# A nanobody against a YceI-like protein

An arginine projects from a helix of the target, its positive charge set among acidic residues and beside nonpolar loops. The target is a lipid/polyisoprenoid-binding YceI-like domain-containing protein from Polyangiaceae, and the binder is a nanobody. All structures here are computer models, and their effects on binding are predicted, not measured.

Target sequence: MAELNLDPAASRLTLRTRAAGMLARLAHDLELEAKHLRGHARVEGDTWTAELQIPVESLSVAGTLRGERLDPSALSASDRGEIERRVRDEVLRGTQEVKIQASGRTRTRAEVRIVLQGAETRLSAALDTREGPGGALTVSGSCRLSLRDLKIAEIKGPLGAFKIRDDVEVRFDITLRPTST

Starting nanobody: EVQLVESGGGLVRAGGSLRLSCAASLRGLSLDKYIVGWFRQDPGKEREFVAAIKWSSGLTSYPDSVKGRFTISKDNARNAVYLQMNNLKPEDTAVYYCAVLTVVFNLLNTPVYWGQGTQVTVSS

This is the structural model for those sequences.
């Protein structure tokens, strides 16, 4: 059995939100980034378990999106701060961290459990797992997260002219390093 | 605060044209972060989206019901928007409201600023 810790400096997770509704083409699509991730994994052959913690205060606006292209300069610091405040206070309602449990019987797929304020959702994600020097693992992939499945209220603007699509694209690139014990 | 004043409404025959104006008075706010648009409302019905322009880019949006007939434009120097309405039909009869709304946040619980409205009546 190998035990590994997440390397926060070499790991990232992003979320991409898309606008919908009659004025969607004029609204901002956003990329948010979570930093300072923490995690631990246990690996025995192809079977593994992992835990990940995402500090909510580390969620920040990386920028706006045009299609797949990120524009990190499109929003002022004040606008980014207000979005970040609303995510923390209104969407996540004061949750300090998101806890994620994952497991698999192969290194190419994860069964994921996400718990947020008494709500729970489960999903699967395909993984691209690569071995590195010293037994390090780099794990990347993407999945779609339903806000409704986490009991997050529909995010919409006045008269329903804007809303956020329920499916949020999550992208991750995680580095795990063996512990020295 | 934002104050919006619409003008240019009136009575017109079907097939005719009208041009609506909306002047925005911005106390400490720049329109650069906003969409300015037009909505309309028949009595007893919900307000209906008609046209919008994103101030910073000039990008516009219209529903199919008015596309090709209505054109929204802006005047940066006057902080004004205009709605050119051509080939008017009796179903275009409504009170037309100018609105300013932000699209900075995907979390869109921000207020919409509304004008007082201007009546447009299209007779057969």
């Amino acid at each position: 059995m190998a035990e590994l810790n997440l390397d926060p400096a070499a790991s990232r997770l992003t979320l991409r939100t898309r606008a919908a509704g009659m004025l969607a083409r004029l609204a901002h699509d956003l990329e948010l980034e979570a930093k300072h991730l923490r995690g631990h994994a246990r690996v025995e052959g192809d079977t593994w378990t992992a835990e990940l913690q995402i500090p909510v205060e580390s969620l920040s606006v990386a920028g706006t999106l045009r299609g797949e292209r990120l524009d990190p300069s499109a929003l002022s610091a004040s606008d980014r701060g207000e979005i970040e405040r609303r995510v923390r206070d209104e969407v996540l309602r004061g949750t300090q961290e998101v806890k994620i449990q994952a497991s698999g019987r192969t290194r190419t797929r994860a069964e994921v459990r996400i718990v947020l304020q008494g709500a729970e959702t489960r999903l699967s994600a395909a993984l691209d797992t690569r071995e590195g020097p010293g037994g390090a693992l780099t794990v990347s992939g993407s999945c779609r997260l339903s806000l409704r499945d986490l009991k997050i209220a529909e995010i919409k603007g006045p008269l329903g002219a804007f809303k956020i699509r329920d499916d949020v694209e999550v992208r991750f690139d995680i580095t795990l390093r063996p512990t020295s014990t | 605060e934002v104050q919006l004043v619409e003008s240019g409404g009136g009575l017109v025959r079907a097939g005719g044209s009208l041009r609506l104006s909306c002047a925005a008075s911005l106390r400490g706010l720049s329109l650069d972060k906003y969409i300015v648009g037009w909505f309309r409302q028949d009595p007893g019905k919900e307000r209906e989206f008609v046209a919008a322009i994103k101030w910073s880019s000039g990008l516009t949006s219209y529903p199919d019901s008015v596309k090709g007939r209505f054109t929204i434009s802006k005047d940066n120097a006057r902080n004004a928007v205009y709605l050119q309405m051509n080939n008017l039909k009796p179903e275009d009869t409504a009170v037309y409201y100018c609105a300013v709304l932000t699209v900075v946040f995907n979390l869109l619980n921000t207020p919409v600023y509304w004008g007082q409205g201007t009546q447009v009546t299209v007779s057969s």

Numbering runs sequentially along each chain, not by an antibody scheme. The arginine is target Arg86. Every substitution is in the binder, and each variant is built on and compared with the template, the best design so far.

## CDR2 and CDR3 across the site

Q: Judge the K54L, V104N, L107T, T110V variant: does predicted binding drop?

A: Yes, it drops. In CDR2, Leu54 cannot replace the lysine's hydrogen bond to the backbone of target Leu26. In CDR3, Asn104 keeps target Ile83 but leaves Asp79, and Thr107 gives up the leucine's packing on target Arg86 and Ile155. Val110, like the threonine, only grazes Arg86. Any of these losses could contribute.

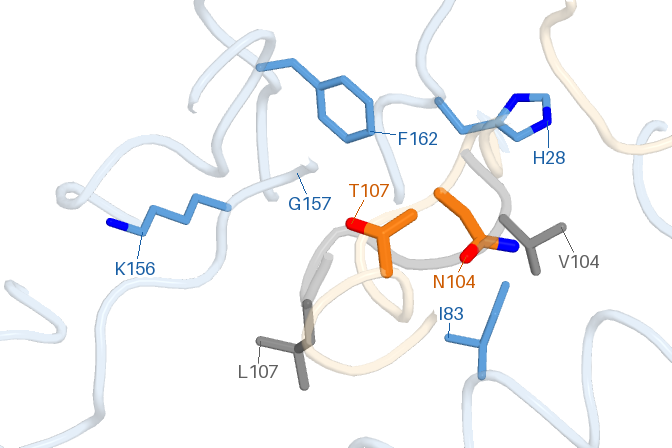
L107T and V104N near target Ile83, Lys156 and Phe162, with the old binder laid onto the new pose, old side chains gray, new ones orange and target residues blue. The close-ups each come from a single predicted structure, whose polar contacts are dashed; the text counts only contacts that most of the models share.

Q: Is the L101F, T110D variant predicted to bind more strongly than the template?

A: Yes, more strongly. Both CDR3 positions had made only glancing contact. Phe101 now rests its ring on target Leu23 and Pro158, while negatively charged Asp110 forms a salt bridge with target Arg86. Binder Phe105 and Asn106 also gain packing. The credit cannot be divided, and both substitutions enter the template.

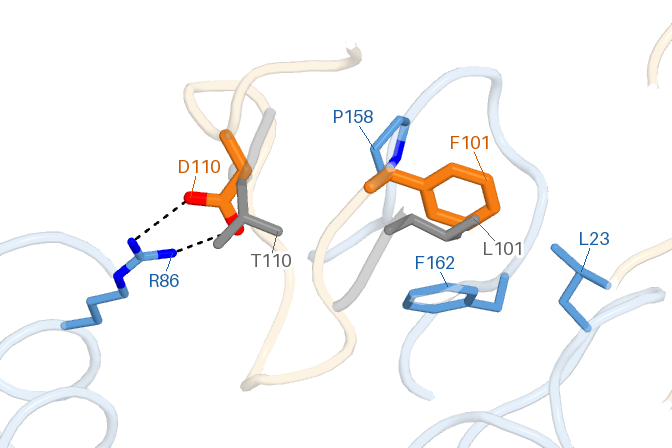
L101F and T110D with target Leu23, Arg86, Pro158 and Phe162.

Q: Categorise the expected effect of A52I: affinity-enhancing, affinity-reducing or neutral.

A: Affinity-reducing. This CDR2 alanine only brushes target Leu23 and Leu26, whereas isoleucine packs against both. However, binder Phe101 loses Leu23, and binder Ser61 loses Leu26 and a hydrogen bond to the backbone of target Met22. The extra bulk probably crowds out its neighbours.

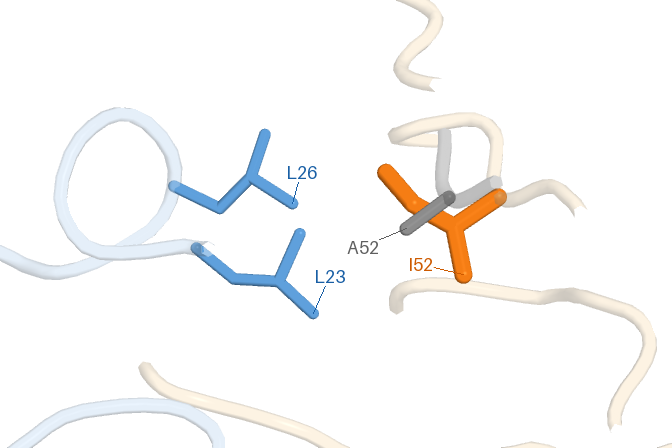
A52I beside target Leu23 and Leu26.

Q: Is N106S worth making?

A: Not for binding; no real change is expected. Asn106 in CDR3 lies against target Phe162, while the shorter serine only skims Phe162 and Ile155. That packing seems to matter little in this template.

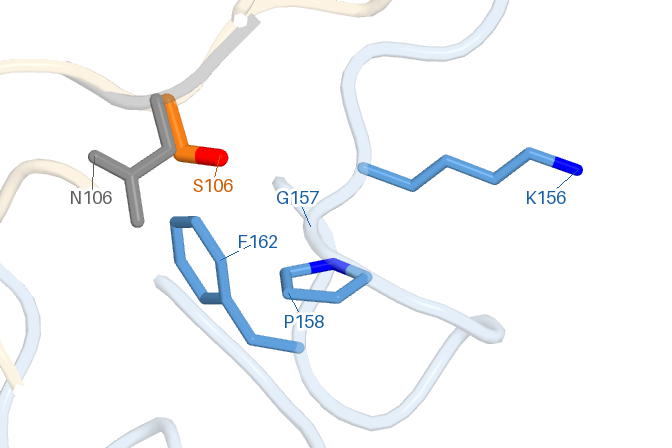
N106S with target Lys156, Gly157, Pro158 and Phe162.

Q: Is the I53P, D110S version a better binder than the template?

A: No, it is predicted to be far poorer, and the model cannot place it reliably. Serine removes the charge that paired with target Arg86. Ile53 hardly meets target Leu26, but proline could distort the CDR2 backbone. Either change might be responsible.

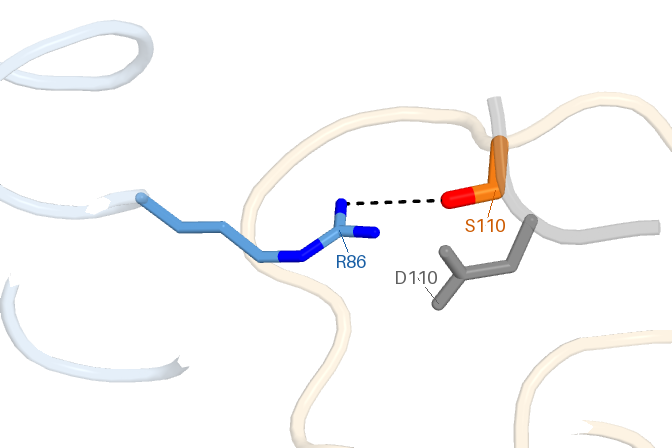
D110S with target Arg86.

Q: Classify N106Q as affinity-enhancing, affinity-reducing or neutral in the model.

A: Neutral. Glutamine carries the same amide on a longer arm and still lies against target Phe162. Neither shortening nor lengthening this side chain has made a clear difference, so Asn106 stays.

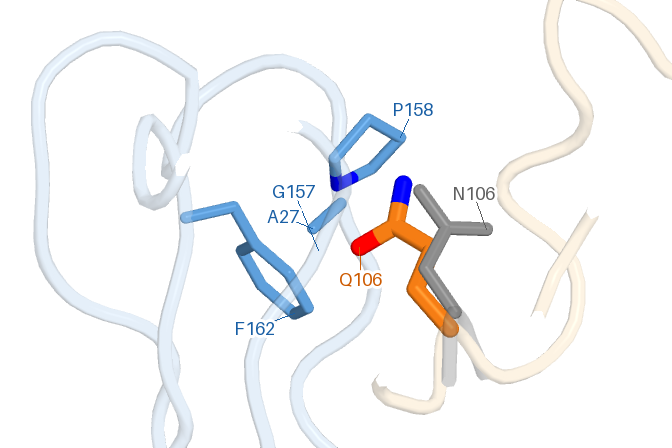
N106Q with target Ala27, Gly157, Pro158 and Phe162.

Q: Judge the F101M variant: does predicted binding drop?

A: No, it holds steady. Methionine keeps the contact with target Leu23 but lets go of Pro158. A flexible nonpolar side chain apparently serves as well as a ring at this stage. The template retains Phe101.

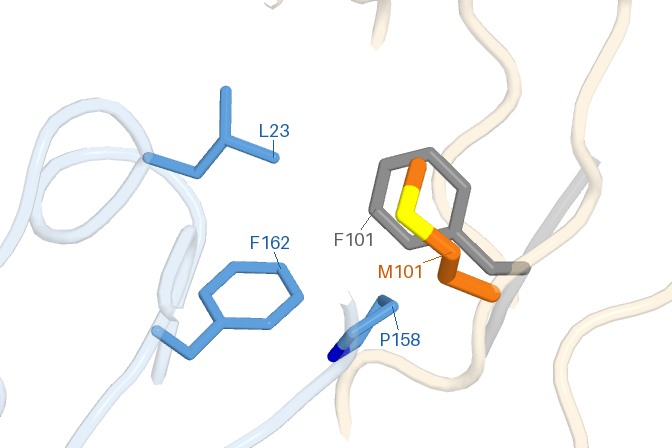
F101M with target Leu23, Pro158 and Phe162.

## The middle of CDR3 and the Arg86 helix

Q: Is the K54R, F105P, L107T, L108K variant predicted to bind more strongly than the template?

A: Yes, more strongly. Arg54 keeps the lysine's hold on target Leu26 and adds a hydrogen bond to target His28.

CDR3 changes partners. Phe105 lay on target Ile83 and Arg86, whereas Pro105 nestles against Ile155, Lys156, Phe162 and Ile164. Thr107 trades the leucine's contact with Arg86 for target Val91, Ala153 and a hydrogen bond to the Glu90 backbone. Position 108 goes from grazing target Lys156 to grazing Glu90. Binder Lys33 loses its salt bridge to target Asp79.

Thr107 found no lasting contact in the first variant, so its fit may depend on proline reshaping the loop. All four substitutions are carried forward, with no single one shown to cause the gain.

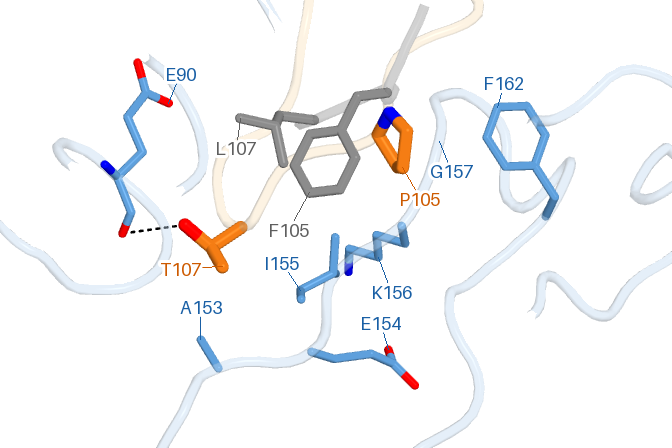
F105P and L107T with target Glu90, Ala153, Ile155, Lys156 and Phe162.

Q: Categorise the expected effect of V104I: affinity-enhancing, affinity-reducing or neutral.

A: Affinity-enhancing. Valine already packs on target Ile83 and Arg86, and its backbone hydrogen-bonds to Arg86. Isoleucine preserves this and extends to Asp79 and Glu82, probably filling spare room along the helix. The backbone of binder Pro105 also gains a bond to Arg86, although Thr107 loses its bond to target Glu90. Ile104 joins the template.

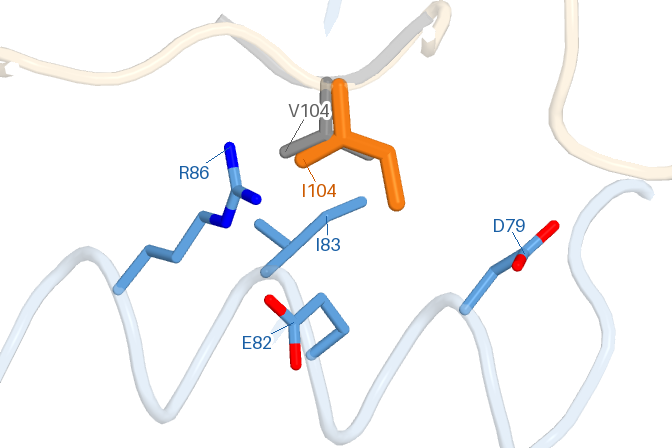
V104I with target Asp79, Glu82, Ile83 and Arg86.

## The Leu26 patch and the flanks of CDR3

Q: Are I53N, R54K, F101H and P111L worth making together?

A: Probably not; predicted binding falls sharply. Lys54 keeps target Leu26 but cannot match arginine's contact with His28. The more polar His101 retains only target Pro158, giving up Leu23, Leu159 and Ala161. Position 53 still just brushes Leu26, and position 111 in CDR3 stays off the target. The return of binder Lys33's salt bridge to target Asp79 does not compensate.

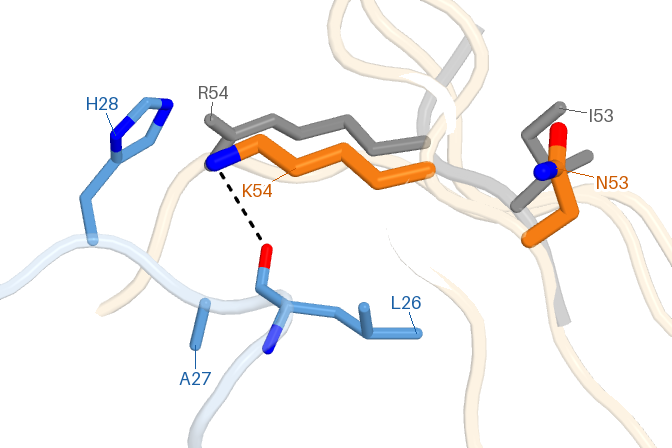
R54K and I53N with target Leu26, Ala27 and His28.

Q: Is the I35W, S61L, V103M, D110I version a better binder than the template?

A: No, it is predicted to be much poorer, with no trustworthy pose. In the template, Ile35 in CDR1 touches target Leu26, Ser61 in CDR2 touches Arg25 and Leu26, and Val103 in CDR3 touches His28. Enlarging them all may overfill this patch, while Ile110 cannot form the salt bridge to target Arg86.

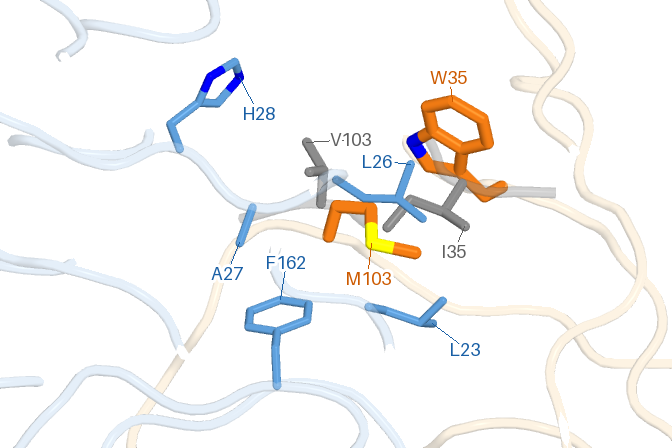
V103M and I35W with target Leu23, Leu26, His28 and Phe162.

Q: Classify T60D as affinity-enhancing, affinity-reducing or neutral in the model.

A: Neutral. This CDR2 position hydrogen-bonds to target Arg25 through its backbone, which either residue can do. The added charge forms no salt bridge, and binder Lys108 loses its packing on target Glu90. Thr60 stays.

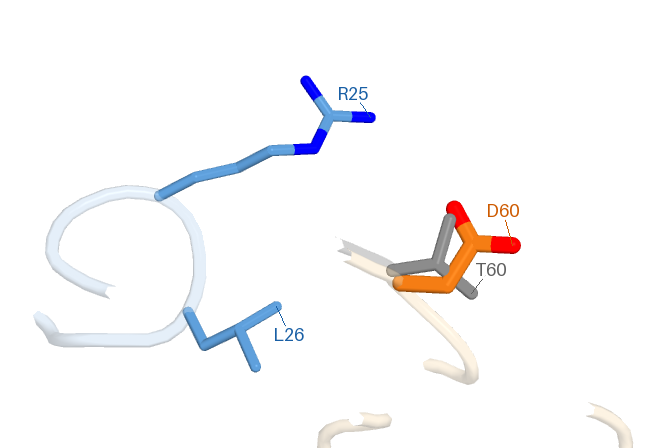
T60D with target Arg25 and Leu26.

Q: Judge the I53T, T107N, P111Y, V112A variant: does predicted binding drop?

A: Yes, steeply. Asn107 gains a hydrogen bond to the backbone of target Ala153 but leaves Val91. Shortening Val112 in CDR3 keeps target Pro158 but loses Leu159, as does binder Phe101. Lost nonpolar packing is a plausible cause. Thr53 still hardly touches the target and Tyr111 makes no steady contact, so any effect of theirs is probably indirect.

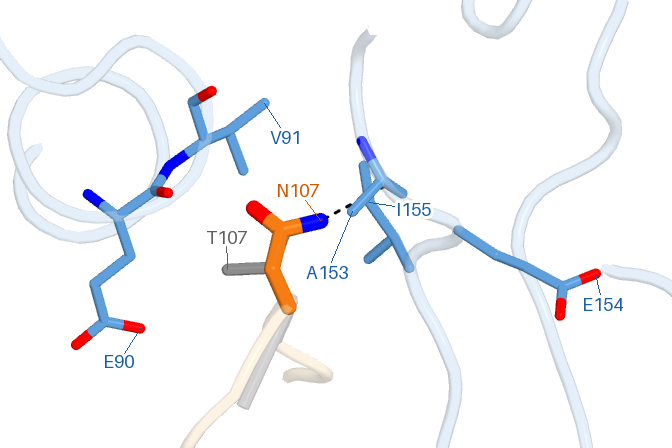
T107N with target Glu90, Val91, Ala153 and Ile155.

Q: Is the L59I, S61Y, T107Y, P111M variant predicted to bind more strongly than the template?

A: No, far more weakly, despite new contacts. In CDR2, Ile59 settles on target Leu26, and Tyr61 leaves Arg25 to reach Met22 and Leu23. Tyr107 leaves target Ala153 and spreads over Arg86, Glu90, Val91 and Ile155. Met111 stays clear of the target. Meanwhile, binder Arg54 loses target His28, and Ile104 loses its hydrogen bond to Arg86. The large rings may push these partners apart.

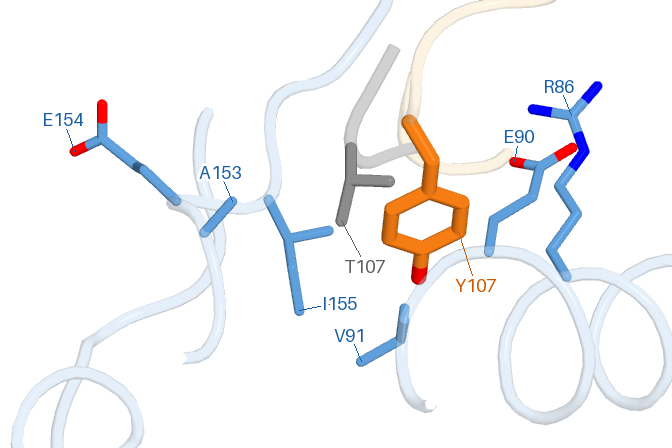
T107Y with target Arg86, Glu90, Val91, Ala153 and Ile155.

Q: Categorise the expected effect of F101Y with I104V: affinity-enhancing, affinity-reducing or neutral.

A: Strongly affinity-reducing. Tyr101 keeps target Leu23 and Pro158 but loses Leu159 and Ala161, perhaps because its hydroxyl suits this nonpolar spot poorly. Val104 withdraws from target Asp79 and Glu82, undoing the earlier gain. New hydrogen bonds from binder Asn106 and Thr107 to target Glu90 do not rescue the variant.

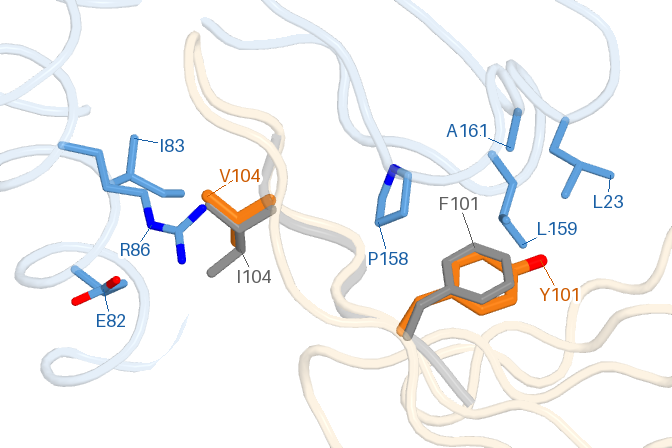
I104V and F101Y with target Leu23, Glu82, Ile83, Arg86, Pro158 and Leu159.

## What this target wants

The best design carries K54R, L101F, V104I, F105P, L107T, L108K and T110D. It has a confidently modelled interface and is predicted to bind far better than the starting nanobody.

Final nanobody: EVQLVESGGGLVRAGGSLRLSCAASLRGLSLDKYIVGWFRQDPGKEREFVAAIRWSSGLTSYPDSVKGRFTISKDNARNAVYLQMNNLKPEDTAVYYCAVFTVIPNTKNDPVYWGQGTQVTVSS

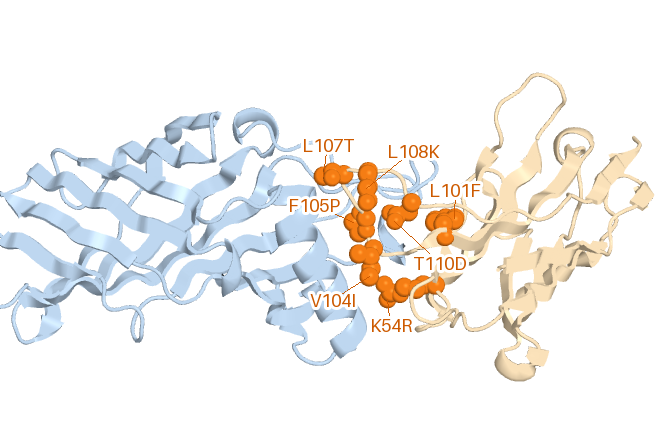
The whole final complex, with the target pale blue, the binder pale orange and side chains that differ from the start as orange spheres.

The predictions favor a CDR3 that surrounds target Arg86, with Asp110 supplying the opposite charge and Ile104 and Pro105 offering backbone hydrogen bonds. Isoleucine is preferred to valine at 104, the only gain traced to a single substitution. Pro105 fits against target Ile155 and Phe162, compact Thr107 meets Val91 and Ala153, and Lys108 ends up in a salt bridge with Glu90.

Elsewhere, the models favor a sizeable nonpolar residue at binder position 101, facing target Leu23 and Pro158, and arginine at 54 to span target Leu26 and His28. Binder Val112 and framework Phe39 and Trp114 cover target Leu159, while framework Phe49 covers Met22 and Leu23. Binder positions 60 and 106 tolerate the changes tried.

The predictions argue against added bulk at binder position 52. Removing the charge at 110, making 101 more polar, enlarging 61 or 107, and replacing Ile53 or Pro111 all accompany large predicted losses, though only in combination with other substitutions. New contacts are worth seeking where they leave these central interactions intact.